A lone tyrosine stood among the many charged side chains of the helical site on the target, a DUF3216 domain-containing protein from Thermococci. The binder was an antibody Fv. Every structure and binding outcome here was computed rather than measured.

Target sequence: MEVVEEIKKLCHELGEEDVVKRIDSFVALNEELESKKGREFIEASIYGFLEGVLITLKGKISDSQQKVKVEELLNEVRYKRKELDARFKKP

Starting design: VH: QVQLKESGPGLVAPSQSLSITCTVSGFSLSLYSVHWVRQPPGKGLEWLGVIRSLGTTTYNSALMSRLSINRDNSKSQVFLKLNSLQTDDTAIYYCARFTRTDDYYKEYWGQGTLVTVSA VL: DIQMTQSPASLSASVGETVTITCRASENIDNELAWYQHKQGKSPQLLVYNAANLAEGVPSRFSGSGSGTQFSLKINSLQPEDFGSYYCQHYWRLPLTFGGGTKLEIK

In silico complex, binder last:
């Protein structure tokens, strides 16, 4: 999930090292569940968590370049969630 | 100032491949998605696909077997390739950047390039 | 994929008339719908986003409405420059799709 690395990079730029640790822990926990829950389930869980992280980071950003980056990452995460939701809820 | 410009072959024979280059300026491809849209003569707009800021692609489902989108971030270029051309692939081809936030939507379009598929 | 059904396909009207164009989505897209104007020889131009928000520089005689699956574009008091083609497009999820378009012609 390349988006995880980009979000962590943004967190480092913002000095949000505690957020990086939370991301790493959440991703690792979900990756351990793949054999039981399946890849799409754990990805949906991770994207949901990352959306929450990005919304929180957006509230802390005043730099215009970082605002652009967080908005594009939010769009990426939201599109991925909607794609996964469509597959799960298909009649 | 954000600009996009398409450059294509003009005329191409059926069964060949189409290649169009979108050259962008005023923004980084690592931060923004670039979309492709076409309009056949006398017909409506058709969304073709997108290459997103992280390099992932999504294509129009009807065309995905023939369509690929690639980029070179260092050259500020996005490439559209459409294989196995048919005459109904004749269209004006556009590249575009759509920027959307929760309360804002801004669009930037190239001027378009006509591609004619004819024997 | 989300299908956008736009009607009418063509429409004739006189300057000063009011027209309404409709668009139906095959599934709920909340308000994530845009309306575009496309004139021959030019790039498409955004009129409305988020179903009802007027884009910058667009005259107030244009208005959008709707949510969920049913949407409308209304043009009050048509002007000569309003003749051309109109398209709805959703951006709820990928792939994006346009409606079939409405060609607005002078009567």
């Amino acid at each position: 999930m390349e988006v995880v690395e980009e979000i962590k990079k943004l967190c480092h730029e913002l000095g949000e090292e505690d957020v990086v640790k939370r991301i790493d822990s959440f991703v690792a926990l979900n990756e351990e569940l793949e054999s039981k829950k399946g890849r799409e389930f754990i990805e949906a869980s991770i994207y949901g968590f990352l959306e929450g992280v990005l919304i929180t980071l957006k509230g802390k950003i005043s730099d215009s370049q970082q605002k652009v980056k967080v908005e594009e990452l939010l769009n990426e995460v939201r599109y991925k969630r909607k794609e996964l939701d469509a597959r799960f809820k298909k009649p | 100032q954000v600009q996009l410009k398409e450059s294509g072959p003009g005329l191409v024979a059926p069964s060949q491949s189409l290649s169009i280059t979108c050259t962008v300026s005023g923004f980084s491809l690592s931060l923004y998605s670039v979309h492709w849209v076409r309009q056949p003569p006398g017909k409506g707009l058709e969304w073709l696909g997108v290459i997103r800021s992280l390099g992932t692609t999504t294509y129009n489902s009807a065309l995905m077997s023939r369509l690929s989108i690639n980029r070179d971030n260092s050259k500020s270029q996005v490439f559209l390739k459409l294989n196995s051309l048919q005459t109904d692939d004749t269209a004006i081809y556009y590249c575009a950047r759509f920027t959307r936030t929760d309360d804002y939507y801004k669009e930037y379009w190239g001027q378009g390039t006509l591609v004619t598929v004819s024997a | 994929d989300i299908q956008m059904t736009q009607s009418p396909a063509s429409l004739s009207a006189s300057v000063g008339e009011t027209v309404t164009i409709t668009c139906r989505a095959s599934e709920n897209i909340d308000n994530e719908l845009a309306w575009y104007q496309h004139k021959q020889g030019k790039s498409p131009q955004l009129l409305v986003y988020n179903a009802a928000n007027l884009a910058e520089g667009v005259p107030s005689r244009f208005s959008g409405s709707g949510s969920g699956t049913q949407f409308s574009l209304k043009i009050n008091s048509l002007q000569p420059e309003d003749f051309g083609s109109y398209y709805c497009q959703h951006y709820w999820r990928l792939p994006l799709t346009f409606g079939g378009g409405t060609k607005l012609e002078i009567k």

Heavy and light chain residues carry the prefixes H: and L:, target residues have none, and numbering is sequential along each chain. Initially, the light chain met Y79, K82 and A86, while the heavy chain reached residues including V68, E71, E76 and R78. Each mutant was compared with the baseline, the best design up to then.

## Mutant 1

For H:S53I + L:L94I, the model expected binding to rise sharply. H:S53 had only grazed E72, whereas isoleucine packed against E72 and L73, plausibly burying more nonpolar surface. L:I94 lay against Y79 as leucine had. Elsewhere, H:R52 gained a salt bridge to E83, H:Y32 reached E72 and H:L54 reached E2. Both replacements entered the baseline, their separate contributions unresolved.

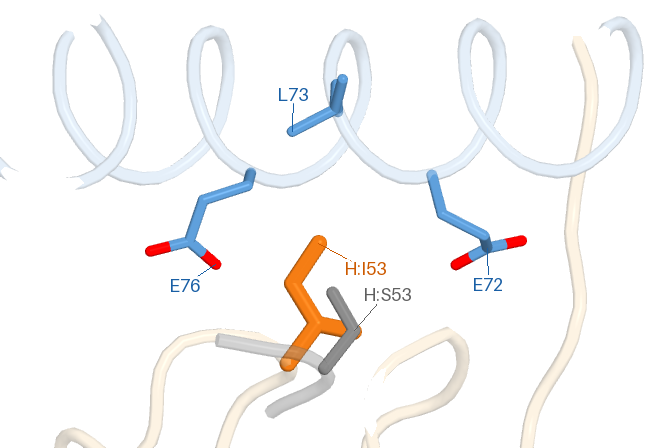
H:S53I beside E72, L73 and E76, with the old side chain gray, the new one orange and target residues blue. These views use one predicted model apiece and draw its polar contacts as dashes; the text follows the consensus of the predictions, so the two can differ.

## Mutant 2

Following L:W92D + L:L96V, the binder was predicted to hold the target far less tightly. L:W92 had rested against K82 and shared a backbone hydrogen bond with it, while L:L96 had brushed Y79. The mutant could not be placed reliably, so its contacts were unknown. Aspartate's charge may have been a poor substitute for tryptophan's broad surface, but either replacement could have been responsible. Neither was kept.

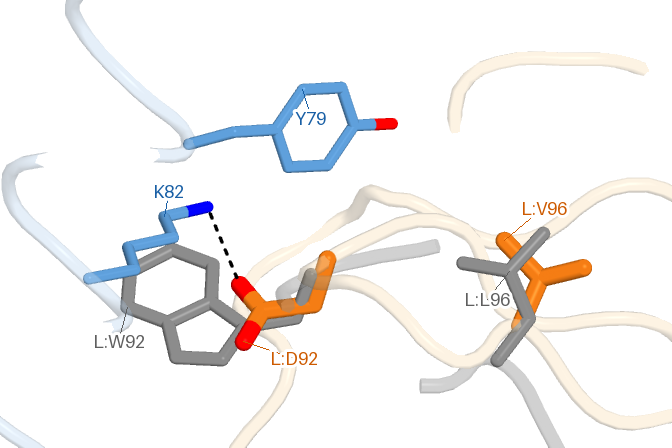
L:W92D + L:L96V with target residues Y79 and K82.

## Mutant 3

In silico, H:I53S + H:L54T lowered affinity for the target. Serine gave up the packing against E72 and L73, merely skimming K69 and E72. H:T54 kept E6 and hydrogen-bonded to E76 but lost E2 and V3, and the salt bridge from H:R52 to E76 disappeared. New hydrogen bonds, including those from H:S30 and H:S33, apparently did not repay these losses. The baseline stood.

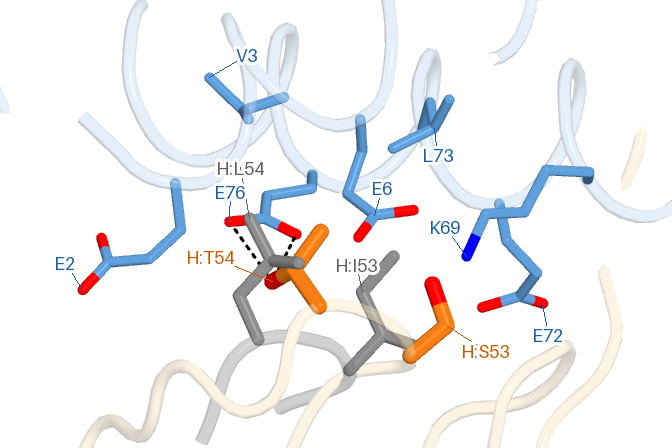
H:I53S + H:L54T among target residues E2, V3, E6, E72, L73 and E76.

## Mutant 4

When it came to H:I53V + L:L96V, modelled binding got much worse. H:V53 retained E72 but not L73, and L:V96 lost leucine's faint contact with Y79. Each side chain had shrunk by one carbon, and these modest contact changes did not explain so large a drop. The pair was discarded.

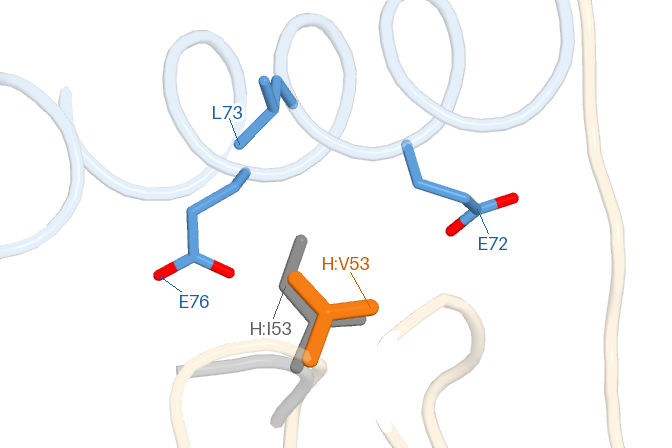
H:I53V with target residues E72, L73 and E76.

## Mutant 5

The predicted binding outcome for L:Y91I + L:R93E, relative to the baseline, was a large loss. L:Y91 had made a backbone hydrogen bond to Y79, whereas isoleucine found no lasting contact. L:R93 had lain along K82, E83 and A86, but glutamate only grazed K82, perhaps repelled by E83. The binder also shifted, breaking the salt bridge between H:R52 and E76. Neither replacement was retained.

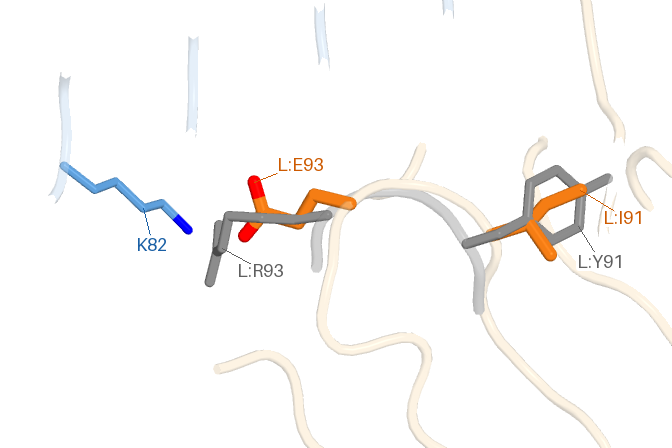
L:Y91I + L:R93E near target K82, with the old binder laid onto the new pose.

## Mutant 6

With H:R52W, computed binding came out stronger than for the baseline. Arginine had formed salt bridges with E76 and E83 but sat close to the like-charged K80. Tryptophan instead packed against E76 and Y79, suggesting that burial and relief from repulsion outweighed the ion pairs. L:L96 also settled against Y79, H:L54 against L73 and H:L31 against Q65, although L:R93 left E83. The replacement was carried forward.

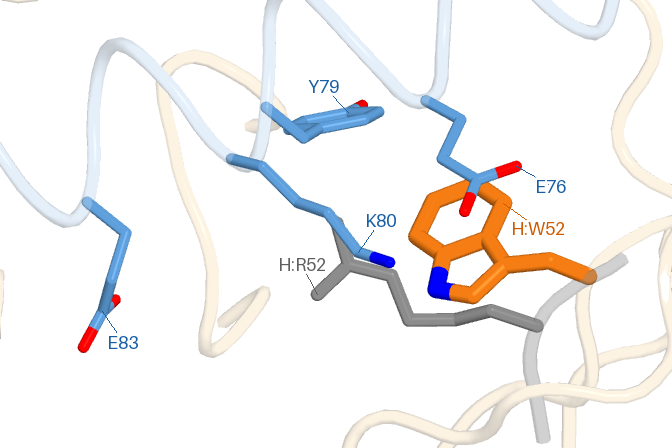
H:R52W with target residues E76, Y79, K80 and E83.

## Mutant 7

For H:L54T + H:T99F, the model expected binding to rise. H:T99 had lacked a stable partner, whereas phenylalanine spanned V68, E71 and E72, probably using the hydrocarbon parts of the glutamates. H:T54 kept E2, V3 and E6, exchanging L73 for packing and a hydrogen bond with E76. H:T56 gained a hydrogen bond to K80, while H:L31 left K69 and H:Y32 left E72. Either replacement could have driven the gain, and both joined the baseline.

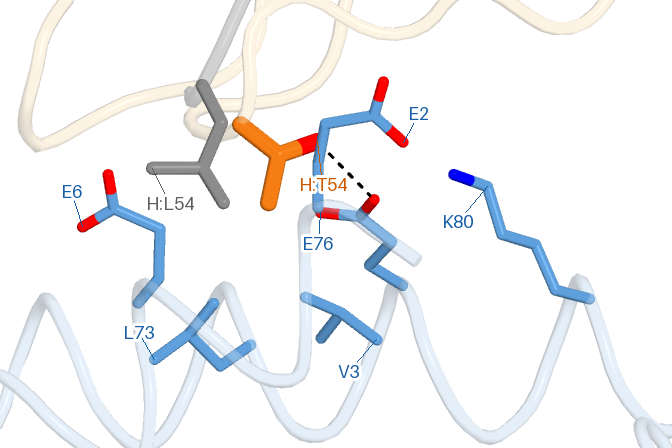
H:L54T with target residues E2, V3, E6, L73, E76 and K80.

## Mutant 8

Following H:Y32R + L:L96F, the binder was predicted to bind about as tightly as the baseline. The new side chains kept the old partners, V68 and Y79 respectively. H:R100 gained packing against Y79 and H:L31 against K69, possibly offsetting the lost salt bridge between H:D102 and K58. The pair was not adopted.

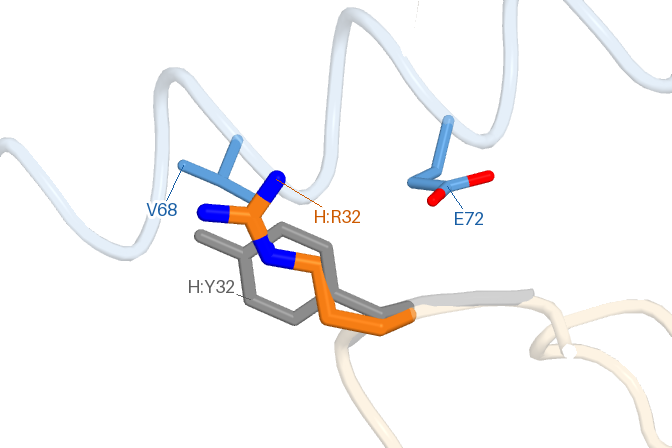
H:Y32R with target residues V68 and E72.

## Mutant 9

In silico, H:Y32F left affinity essentially unaltered. Both rings leaned on V68, implying that the tyrosine hydroxyl added little at this nonpolar contact. H:Y32 stayed.

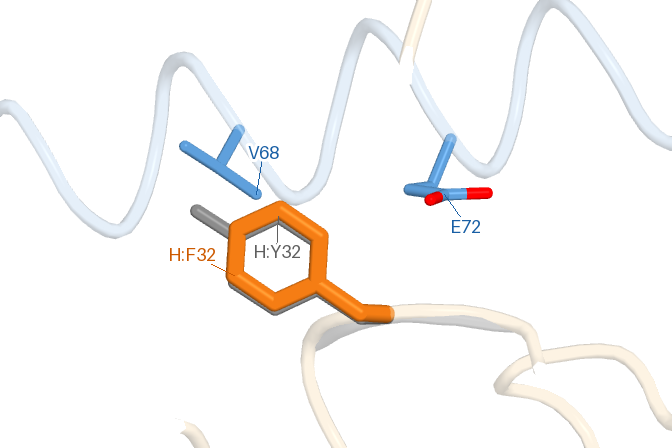
H:Y32F with target residues V68 and E72.

## Mutant 10

As for H:W52Y, modelled binding stayed about where it was. Tryptophan had covered N75, E76 and Y79, while tyrosine met E76 and K80. Either uncharged aromatic ring seemed to serve, despite their different footprints. H:W52 was retained.

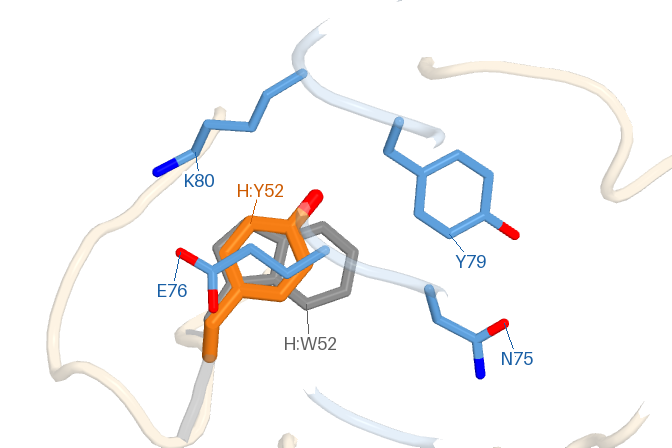
H:W52Y with target residues N75, E76, Y79 and K80.

## Mutant 11

Against the baseline, the predicted binding outcome for H:I53V + H:R100G was a loss. Valine kept E72 and L73 but lost K69. H:R100 had hydrogen-bonded to Y79 and made a backbone hydrogen bond with N75, and glycine preserved neither. H:F99 also came away from V68, E71 and E72, suggesting that flexible glycine had loosened CDR-H3. Both replacements were dropped.

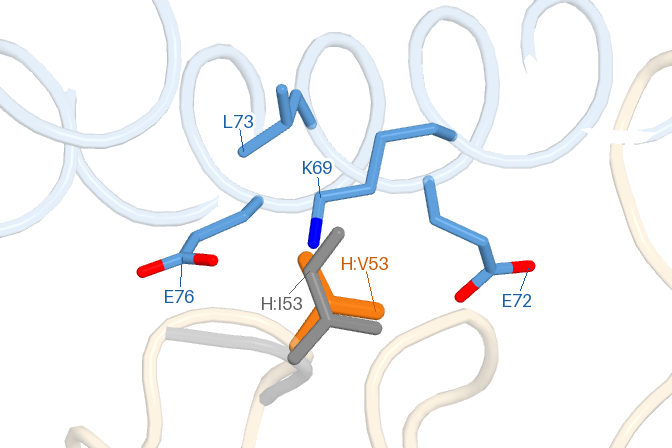
H:I53V with target residues K69, E72, L73 and E76.

## Mutant 12

With H:L31F + H:T58N, computed binding came out about equal to the baseline. Phenylalanine added K69 to the existing Q65 contact. H:N58 packed against K80 and hydrogen-bonded to E83, which threonine had scarcely reached. The extra contacts brought no clear benefit, perhaps because these polar groups had to shed water, and the baseline was unchanged.

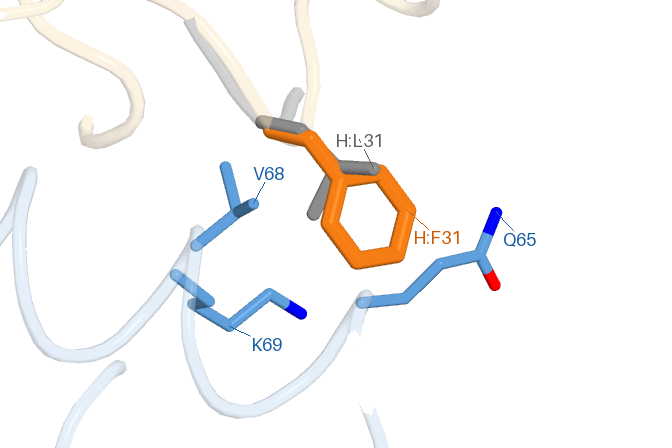
H:L31F with target residues Q65, V68 and K69.

## Mutant 13

For H:F98I + L:E32T, the model expected binding to hold. H:F98 and H:I98 both merely brushed E72. L:E32, salt-bridged to K82 in the starting design, by now hardly reached it, so little was apparently lost when threonine made no steady contact. Neither replacement was carried forward.

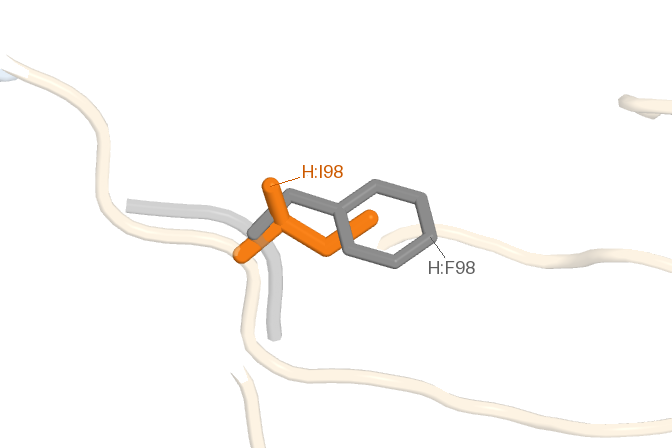
H:F98I, with no target residue close enough to be drawn.

## Mutant 14

Following H:L31F + H:T56A, the binder was predicted to hold the target about as tightly as the baseline. H:F31 again added K69. Alanine gave up threonine's packing against E2 and its hydrogen bonds to E76 and K80. Either those bonds were worth little or the phenylalanine compensated. The baseline stood.

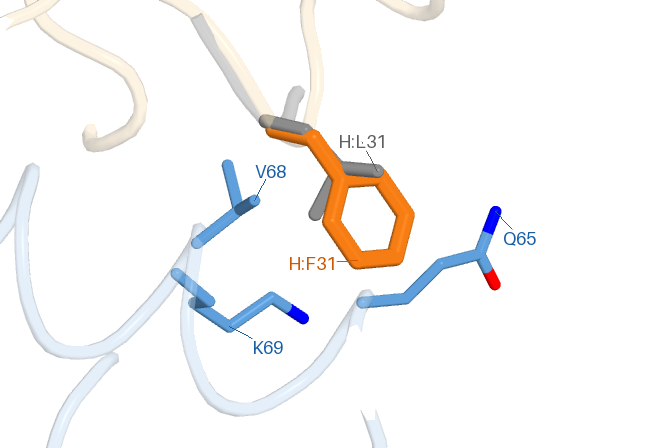
H:L31F beside target residues Q65, V68 and K69.

## Mutant 15

In silico, the reversion L:I94L did not appreciably alter affinity. Both isomers packed against Y79, although L:L96 lost its hold on that ring. This tolerance suggested that H:S53I had supplied most of the gain in mutant 1, though the background had since changed. L:I94 remained.

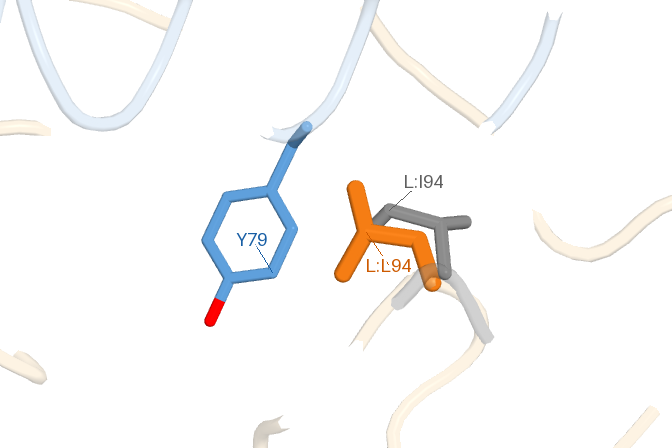
L:I94L with target residue Y79.

## Mutant 16

When it came to H:I53V alone, modelled binding stayed roughly level. Valine kept E72 and L73 but released K69, which H:S30 and H:L31 picked up, while H:W52 left N75. This pointed to H:R100G as the liability in mutant 11 and, less firmly given the different baseline, to L:L96V in mutant 4. H:I53 was kept.

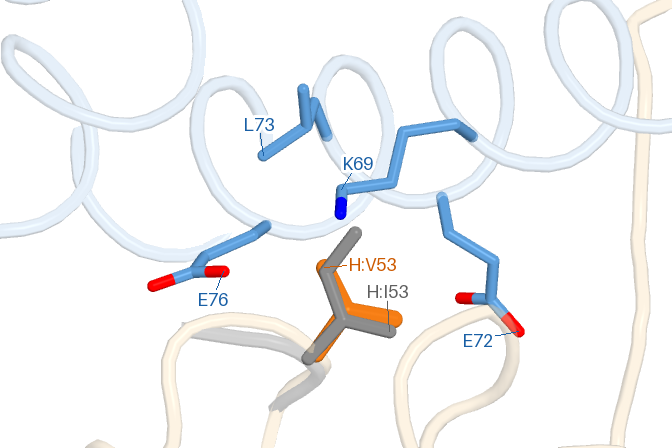
H:I53V beside target residues K69, E72, L73 and E76.

## Final design and target preferences

Mutant 7 was the best design overall. It carried H:R52W + H:S53I + H:L54T + H:T99F + L:L94I and was predicted to bind far better than the starting design, with a confidently modelled interface.

Final sequence: VH: QVQLKESGPGLVAPSQSLSITCTVSGFSLSLYSVHWVRQPPGKGLEWLGVIWITGTTTYNSALMSRLSINRDNSKSQVFLKLNSLQTDDTAIYYCARFFRTDDYYKEYWGQGTLVTVSA VL: DIQMTQSPASLSASVGETVTITCRASENIDNELAWYQHKQGKSPQLLVYNAANLAEGVPSRFSGSGSGTQFSLKINSLQPEDFGSYYCQHYWRIPLTFGGGTKLEIK

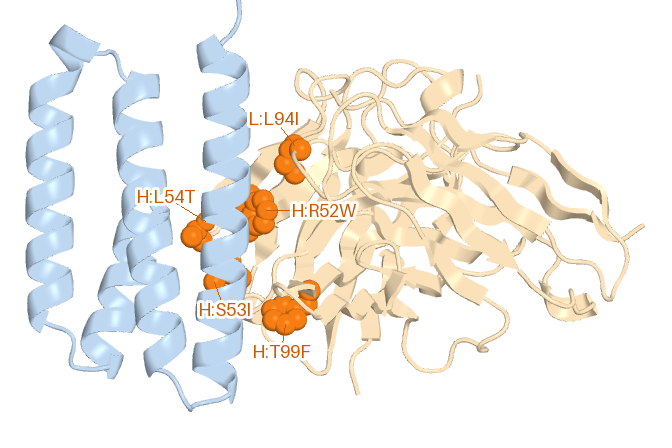
The final complex, with the target pale blue, the binder pale orange and side chains that differ from the start as orange spheres.

Despite the site's many charges, the predictions favored uncharged packing across its helices. In CDR-H2, that meant tryptophan or tyrosine rather than arginine at H:52 beside E76, and isoleucine or valine at H:53 against E72 and L73. H:T54, hydrogen-bonded to E76, was favored together with H:F99 over V68, E71 and E72. H:R100 held N75 and Y79, while H:D102, never varied, paired with K58 and R78. In the light chain, the favored arrangement surrounded Y79 with L:Y91, isoleucine or leucine at L:94, and leucine or possibly phenylalanine at L:96, with L:W92 and L:R93 against K82.

The predictions disfavored serine at H:53, glycine at H:100, valine at L:96, aspartate at L:92 and L:Y91I + L:R93E, although all these losses came from paired replacements. The changes tried at H:31, H:32, H:56, H:58, H:98 and L:32 made little net difference, so added contacts alone did not ensure stronger predicted binding.